# Side-chain choices in a minibinder for an immunity protein

Our target is a bacterial Immunity protein 40 domain-containing protein.

Here is its sequence: MTMTWSEDVKKILESGVSLSSVGINNWALNKDQAMLAIDEFEKHKIPVLGGDVYEMVDGYPEANYDNWYCDRNANEELEDFVARSAGNARDYIESYSNLSGQETYFVLIAQ

And here is the 79-residue minibinder we start from: NETEKAFKAFKDLKNEYKKKYPGIKLPSAQELMQAYKNVIEEGPDDPPETILDKAKKRGKKMMKKAVKKFLEELKKANQ

In silico complex, binder last:
Amino acid sequence: MTMTWSEDVKKILESGVSLSSVGINNWALNKDQAMLAIDEFEKHKIPVLGGDVYEMVDGYPEANYDNWYCDRNANEELEDFVARSAGNARDYIESYSNLSGQETYFVLIAQ
Amino acid sequence: NETEKAFKAFKDLKNEYKKKYPGIKLPSAQELMQAYKNVIEEGPDDPPETILDKAKKRGKKMMKKAVKKFLEELKKANQ
Repeated sequence: MTMTWSEDVKKILESGVSLSSVGINNWALNKDQAMLAIDEFEKHKIPVLGGDVYEMVDGYPEANYDNWYCDRNANEELEDFVARSAGNARDYIESYSNLSGQETYFVLIAQ
Repeated sequence: NETEKAFKAFKDLKNEYKKKYPGIKLPSAQELMQAYKNVIEEGPDDPPETILDKAKKRGKKMMKKAVKKFLEELKKANQ
């Protein structure tokens, strides 16, 4: 299924590295791009369920299999979950560091 | 919503296999969610519970494939 995002979200996502060559309909975003995308998802009331971490290795995106998840709590209202999940994603990305020294990218799983 | 249920199910499944096979490299969260989206595309008229069941089965197949690869690599390392 092809998901269609708003033009504002789509513009930010398309600035990233497309993963379509490996069968993934999503984009790997650097920190700045990911932060902008999270802002747009929150603005559109779309929670960020989690994400995967990628590293650029010899010009190819490779998952390093670090990831995070944000589960919706029982009885949590959508607006509260949207805000909490956006905050969680920002916190993860801001604090993330790896030992490889490779440029770090993030794939956001939003819905 | 249904996407949240699928994501949680994949998280739980990954945690189960990580515990059983320490050090295993499992499919990424995005790879599993792509499998979920593919299930929807293959059966757009399926009820939500059927889609979730199919996605769980597909996710389990992906985990078993990762286990097979993991065990094969362990065998090579012991030669």

Every structure and binding outcome we discuss comes from computation, and none has been measured.

## 1. K14E

Our first candidate is K14E, and against the starting design it is predicted to bind far worse. Lys14, on the binder's first helix, only grazes the target's Asn67 and Tyr69, yet with glutamate there the binder can no longer be placed with confidence. Such light contacts hardly explain that. Perhaps the reversed charge is unwelcome on a target surface that carries Asp52 and Asp71. The starting design remains the parent sequence, the best so far, on which we build the next candidate.

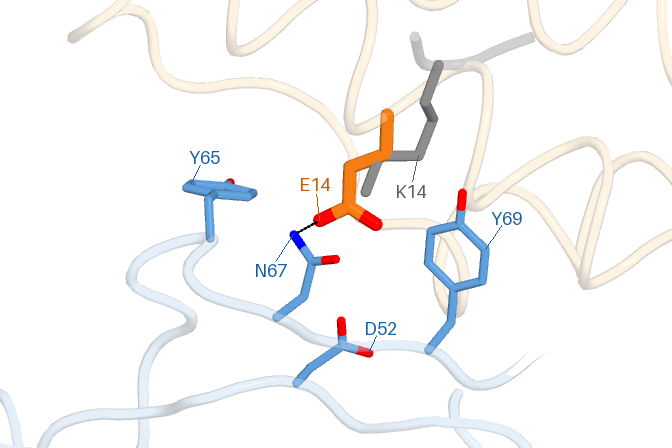
K14E, with the old side chain in gray, the new one in orange, and target residues Asp52, Tyr65, Asn67 and Tyr69 in blue. Each close-up shows one of several predicted models, with close polar atoms joined by dashes; the text counts only contacts that most of the models share.

## 2. I40Y

Following I40Y, predicted affinity for the target stays about level with the parent sequence. Ile40, on the binder's second helix, just reaches the target's Met1. The larger tyrosine rests against that methionine, but contact with the very tip of a chain may be worth little. We keep isoleucine.

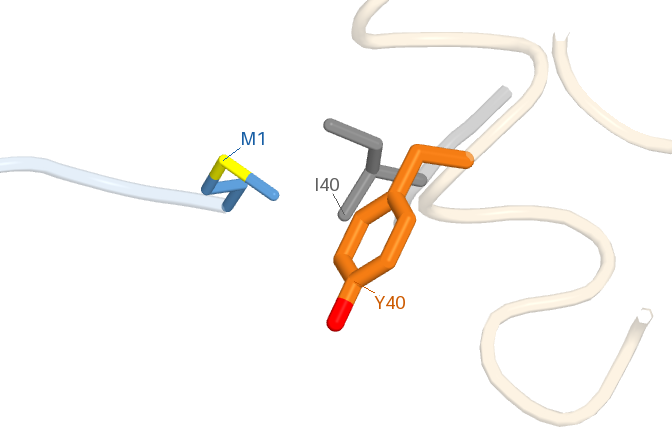
I40Y beside the target's Met1.

## 3. K14R

Basically, K14R moves predicted binding nowhere. Arginine keeps the positive charge and makes a hydrogen bond to the target's Asn67, which lysine only brushes. Meanwhile, the binder's Phe7 loses touch with the target's Gly50. Set beside the glutamate result, this suggests that charge matters more here than a particular hydrogen bond. Lysine stays.

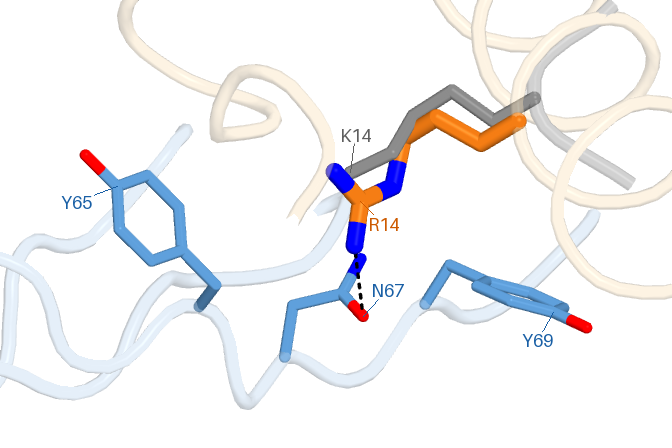
K14R with the target's Tyr65, Asn67 and Tyr69.

## 4. T3I

Compare T3I with the parent sequence, and the predictions are roughly equivalent. Thr3, early in the binder's first helix, skims the target's Leu49. Isoleucine leans on the target's last residue, Gln111, and the binder's Lys14 picks up a hydrogen bond to the target's Tyr69. These additions bring no clear advantage, so we leave the mutation behind.

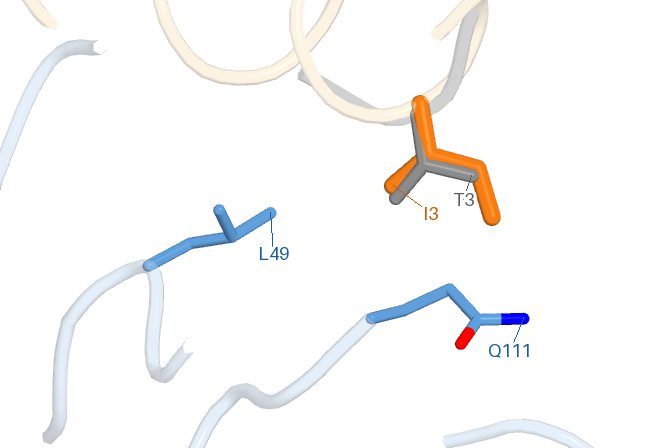
T3I with the target's Leu49 and Gln111.

## 5. I40S

Modelled affinity after I40S is maintained relative to the parent sequence. The small, polar serine gives up isoleucine's faint contact with the target's Met1 and finds no lasting partner. Since neither enlarging nor shrinking this side chain matters much, binder position 40 probably lies outside the working interface. We hold on to Ile40.

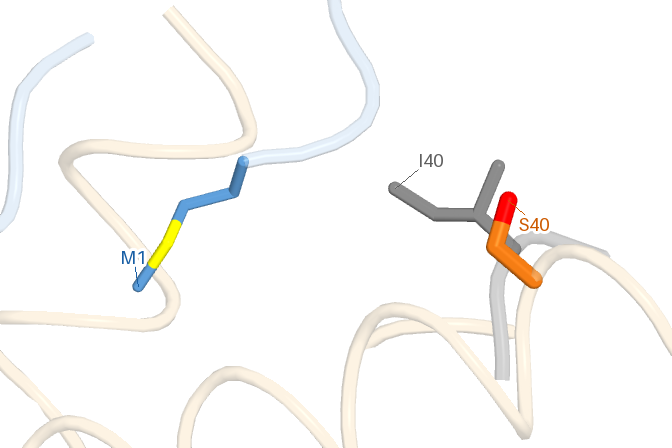
I40S beside the target's Met1.

## 6. F7L

In essence, F7L leaves expected binding where it is. Phe7, on the binder's first helix, lies across a largely hydrophobic patch on the target's strands: Leu49, Gly50, Tyr69 and Ile109. Leucine reaches all of these except Gly50, while the binder's Lys11 stops pressing against the target's Asp71. A smaller nonpolar side chain apparently does the job, but without a gain we keep phenylalanine.

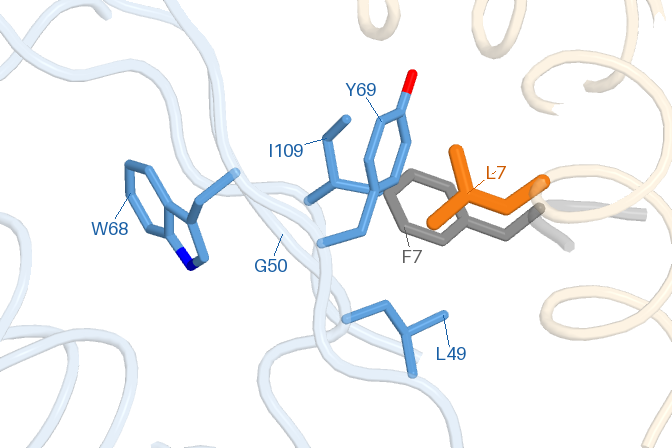
F7L among the target's Leu49, Gly50, Trp68, Tyr69 and Ile109.

## 7. A29F

Now take A29F against the parent sequence: the prediction is far better. Ala29, at the beginning of the binder's second helix, hydrogen-bonds through its backbone to the target's Asp52 and touches the target's Tyr69. Phenylalanine preserves both interactions and extends to the target's Asn67. Nearby, the binder's Glu31 settles against the target's Tyr65 and hydrogen-bonds to it.

Why so large an effect? The likely reason is that alanine's methyl group leaves room over the target's strands, and a broad aromatic ring fills it, burying surface next to Tyr69. This candidate becomes the parent sequence.

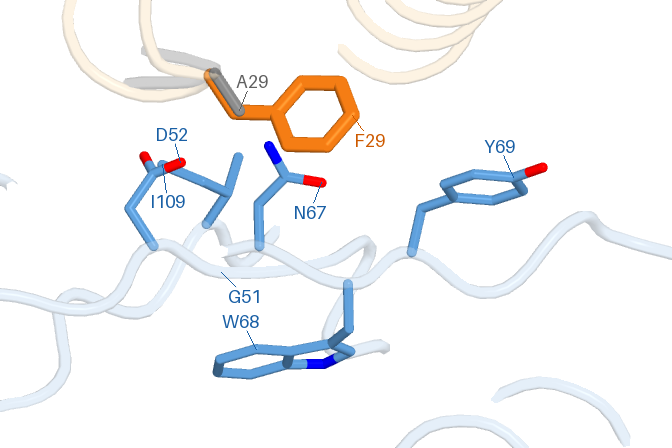
A29F with the target's Asp52, Asn67, Trp68, Tyr69 and Ile109.

## 8. F29M

With the new parent sequence as reference, predicted affinity following F29M falls sharply. Methionine keeps the backbone bond to the target's Asp52 and the contact with its Tyr69, but lets go of Asn67. Other losses follow: binder Phe7 leaves target Gly50, binder Gln30 leaves target Ile109, and binder Glu31 loses its hydrogen bond to target Tyr65.

Being hydrophobic seems insufficient here. A flexible, narrow chain probably cannot cover the surface as a rigid, flat ring does. We keep Phe29.

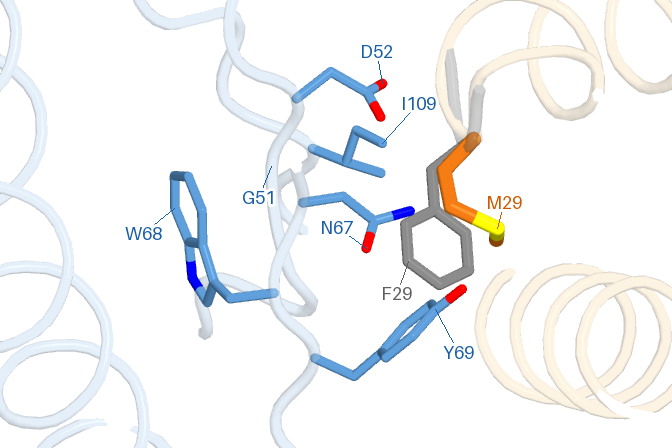
F29M with the target's Asp52, Asn67, Tyr69 and Ile109.

## 9. F7Y

Basically, F7Y pushes computed binding steeply downward. The ring still meets the target's Leu49, Tyr69 and Ile109, and its new hydroxyl even hydrogen-bonds to the backbone of the target's Trp68. But the contact with target Gly50 disappears, and the binder's Glu31 no longer rests on the target's Tyr65.

Remember that leucine also gives up Gly50 at no evident cost, albeit in the earlier parent sequence. That points to the hydroxyl itself: burying it means stripping away water and finding extra room, which the new bond may not repay. Phe7 stays.

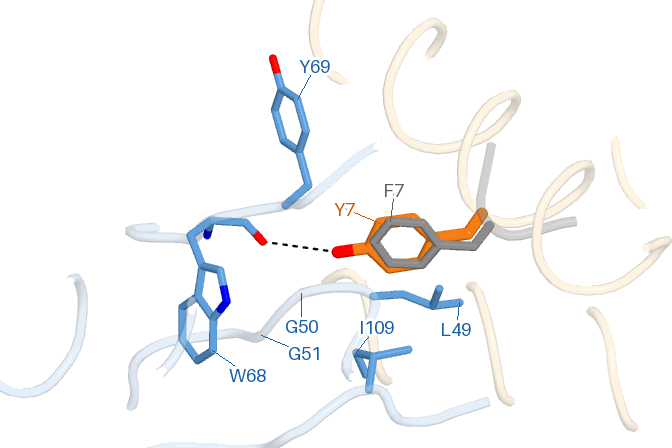
F7Y among the target's Leu49, Gly50, Trp68, Tyr69 and Ile109.

## 10. E31F

E31F, set against the parent sequence, comes out about equal in predicted binding. Glu31, on the binder's second helix, lies against the target's Tyr65 and hydrogen-bonds to it, whereas phenylalanine finds no stable hold on the target. The binder's Ser28 also leaves Tyr65, while its Phe29 gains the target's Ile109. Either these changes offset each other, or those Tyr65 contacts contribute little. We retain glutamate.

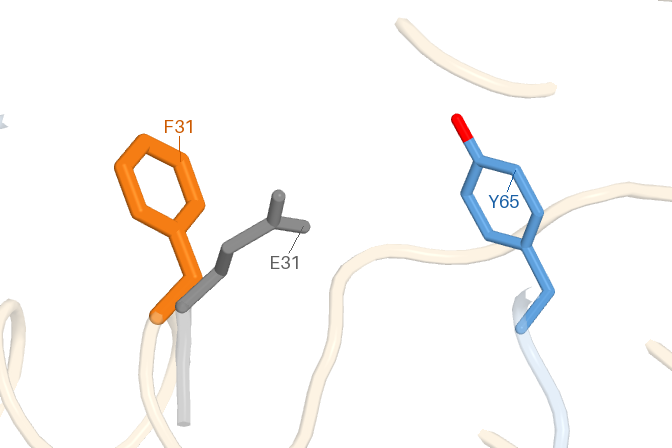
E31F beside the target's Tyr65.

## 11. L26M

Expected affinity following L26M decreases relative to the parent sequence. Leu26 sits in the loop between the binder's first and second helices, and both it and methionine merely brush the target's Tyr65. The binder's Glu31 loses its packing against that tyrosine, but we have just seen that this contact can go without harm. The contacts leave the drop unexplained, although leucine may help shape the loop. We keep it.

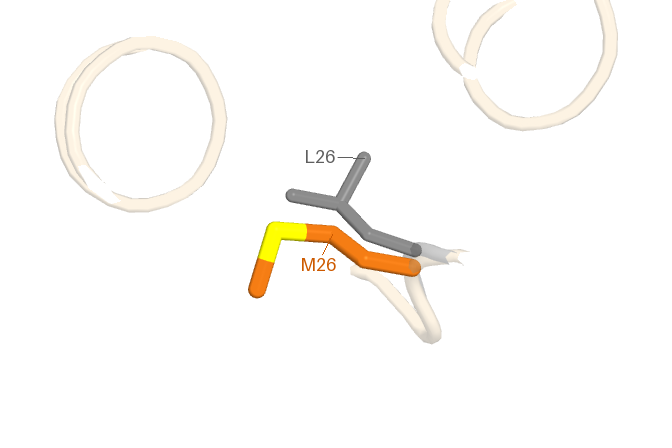
L26M, with no target residue near enough to be drawn.

## 12. T3Y

Put simply, T3Y shifts predicted binding neither up nor down. In this parent sequence, the binder's Thr3 touches the target's Gln111, and tyrosine adds the target's Met3, Leu49 and Ile109. Binder Glu4 also gains target Leu49 and binder Phe29 gains target Ile109, while binder Glu31 slips off target Tyr65. As with isoleucine at this position, extra contact brings no clear benefit, and threonine stays.

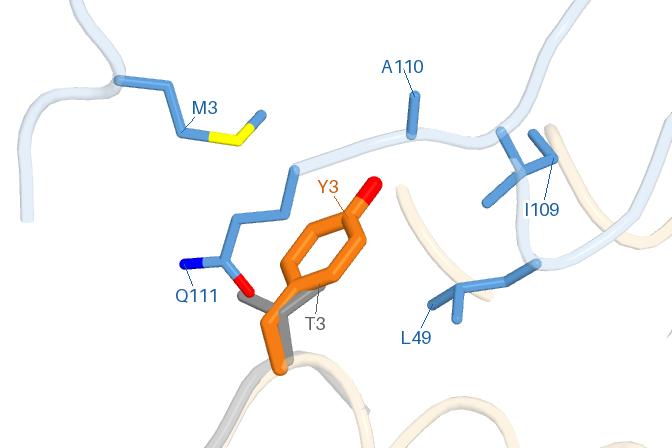
T3Y with the target's Met3, Leu49, Ile109 and Gln111.

## 13. N1Y

For N1Y versus the parent sequence, the prediction is worse. Asn1, the binder's first residue, nestles against the target's Gln111. Tyrosine abandons that contact and only grazes the target's Arg72, and the binder's Glu31 again loses its packing with the target's Tyr65. Plausibly the bulky ring finds nowhere to settle where the small amide fits. We keep Asn1.

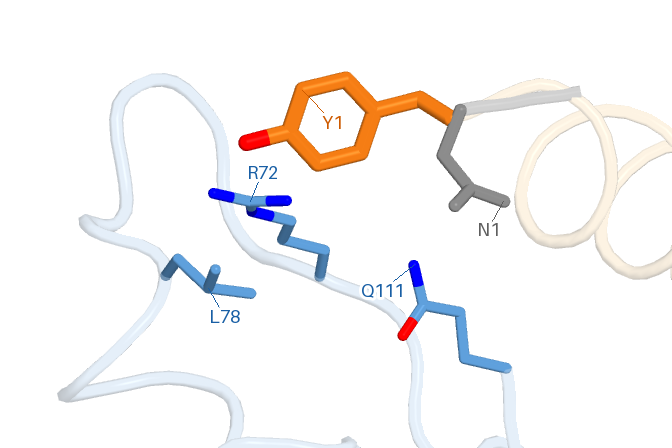
N1Y with the target's Arg72, Leu78 and Gln111.

## 14. Q30A

Following Q30A, predicted affinity increases over the parent sequence. Gln30, on the binder's second helix, contacts the target's Ile24, Asn26, Val107 and Ile109, and hydrogen-bonds to Asn26. Alanine keeps only the Ile24 contact and this position's backbone hydrogen bond to the target's Asp52.

Now consider the neighbours. Binder Ser28 gains a hydrogen bond to target Tyr54, binder Phe29 reaches target Ile109, and binder Glu31 moves against target Ile24, while Ser28 and Glu31 both leave target Tyr65. One reading is that a long polar side chain crowds a mostly hydrophobic spot, and trimming it lets the helix seat more comfortably. We carry Q30A forward with A29F in the parent sequence.

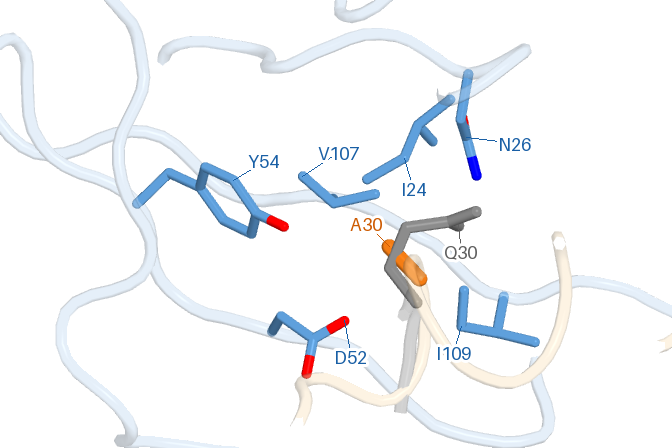
Q30A with the target's Ile24, Asn26, Asp52, Tyr54, Val107 and Ile109.

## 15. F29T

Basically, F29T pushes modelled binding downward. Threonine keeps the backbone bond to the target's Asp52, adds a side-chain hydrogen bond to it, and still touches the target's Ile109. However, it gives up the target's Asn67 and Tyr69. The binder's Asn15 also loses its hydrogen bond to Tyr69, and the binder's Met33 parts from Ile109. The added polar bond apparently cannot replace the ring's coverage, so Phe29 stays.

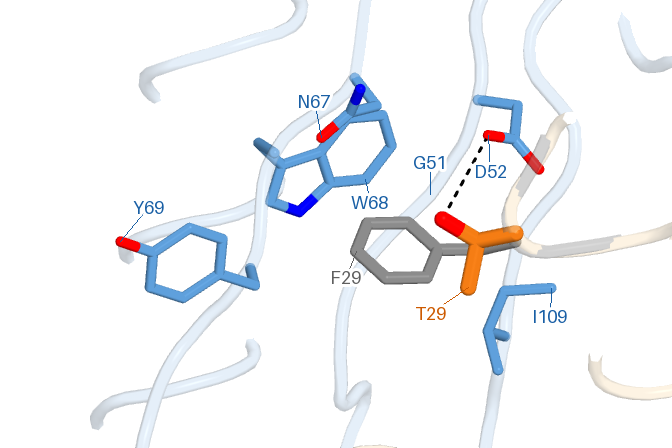
F29T with the target's Asp52, Asn67, Tyr69 and Ile109.

## 16. K37Y

Weigh K37Y against the parent sequence, and computed binding is much the same. Lys37, further along the binder's second helix, donates a hydrogen bond to the backbone of Asn25 in a target loop. Tyrosine exchanges this for contact with the target's Met3. That could be an even trade, or neither interaction may count for much. We keep lysine.

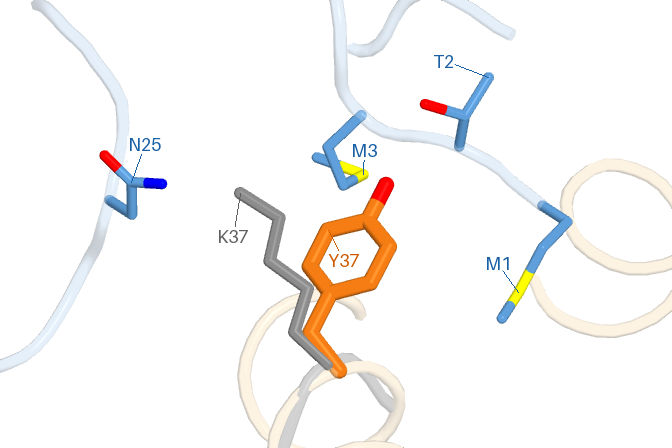
K37Y with the target's Met1, Thr2, Met3 and Asn25.

## 17. K37Q

Predicted affinity following K37Q holds at about the level of the parent sequence. Glutamine loses the bond to the target's Asn25 backbone and only skims its Met1, while the binder's Glu31 comes away from the target's Ile24. With so little replacing it, lysine's hydrogen bond looks dispensable, perhaps because water competes for it. The parent sequence is unchanged.

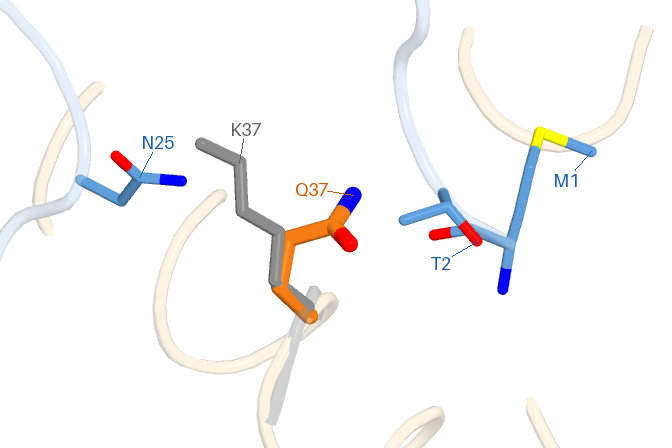
K37Q with the target's Met1, Thr2 and Asn25.

## What this target wants from a binder

Our best design overall carries A29F/Q30A. Its interface is modelled with confidence, and it is predicted to bind far better than the starting design.

Here is its sequence: NETEKAFKAFKDLKNEYKKKYPGIKLPSFAELMQAYKNVIEEGPDDPPETILDKAKKRGKKMMKKAVKKFLEELKKANQ

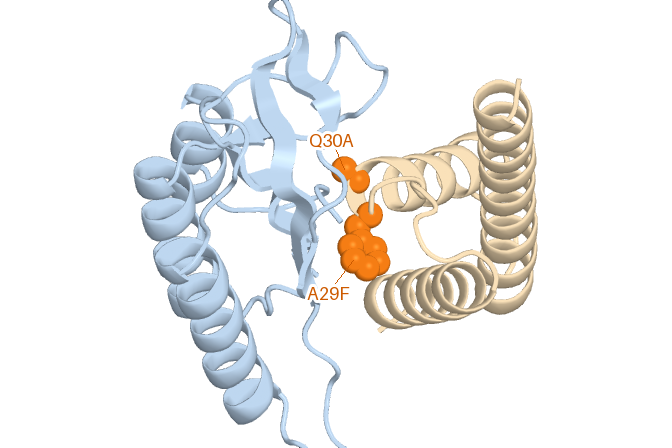
The whole final complex, with the target in pale blue, the binder in pale orange and the A29F/Q30A side chains as orange spheres.

So what do the predictions favor? Above all, they favor nonpolar coverage of the target's strands around Tyr69 and Ile109, supplied by binder positions 7 and 29. At 29, phenylalanine outperforms alanine, methionine and threonine, and it alone among them lies against the target's Asn67. At 7, phenylalanine or leucine serves. At 30, a small alanine is preferred to glutamine, leaving the binder's backbone at 29 and 30 hydrogen-bonded to the target's Asp52.

Around that core, the predictions favor lysine or arginine at binder position 14, along with keeping the binder's Leu26 and Asn1. The final model also has salt bridges from binder Glu4 to target Arg72 and from binder Lys11 to target Asp71, though no candidate tests them. Binder positions 3, 31, 37 and 40 tolerate the mutations tried without rewarding them.

Finally, the predictions argue against glutamate at 14, tyrosine at 7 and losing the ring at 29. Be especially wary of putting a hydroxyl into the hydrophobic centre: at both 7 and 29 it makes a new hydrogen bond, and predicted binding still falls.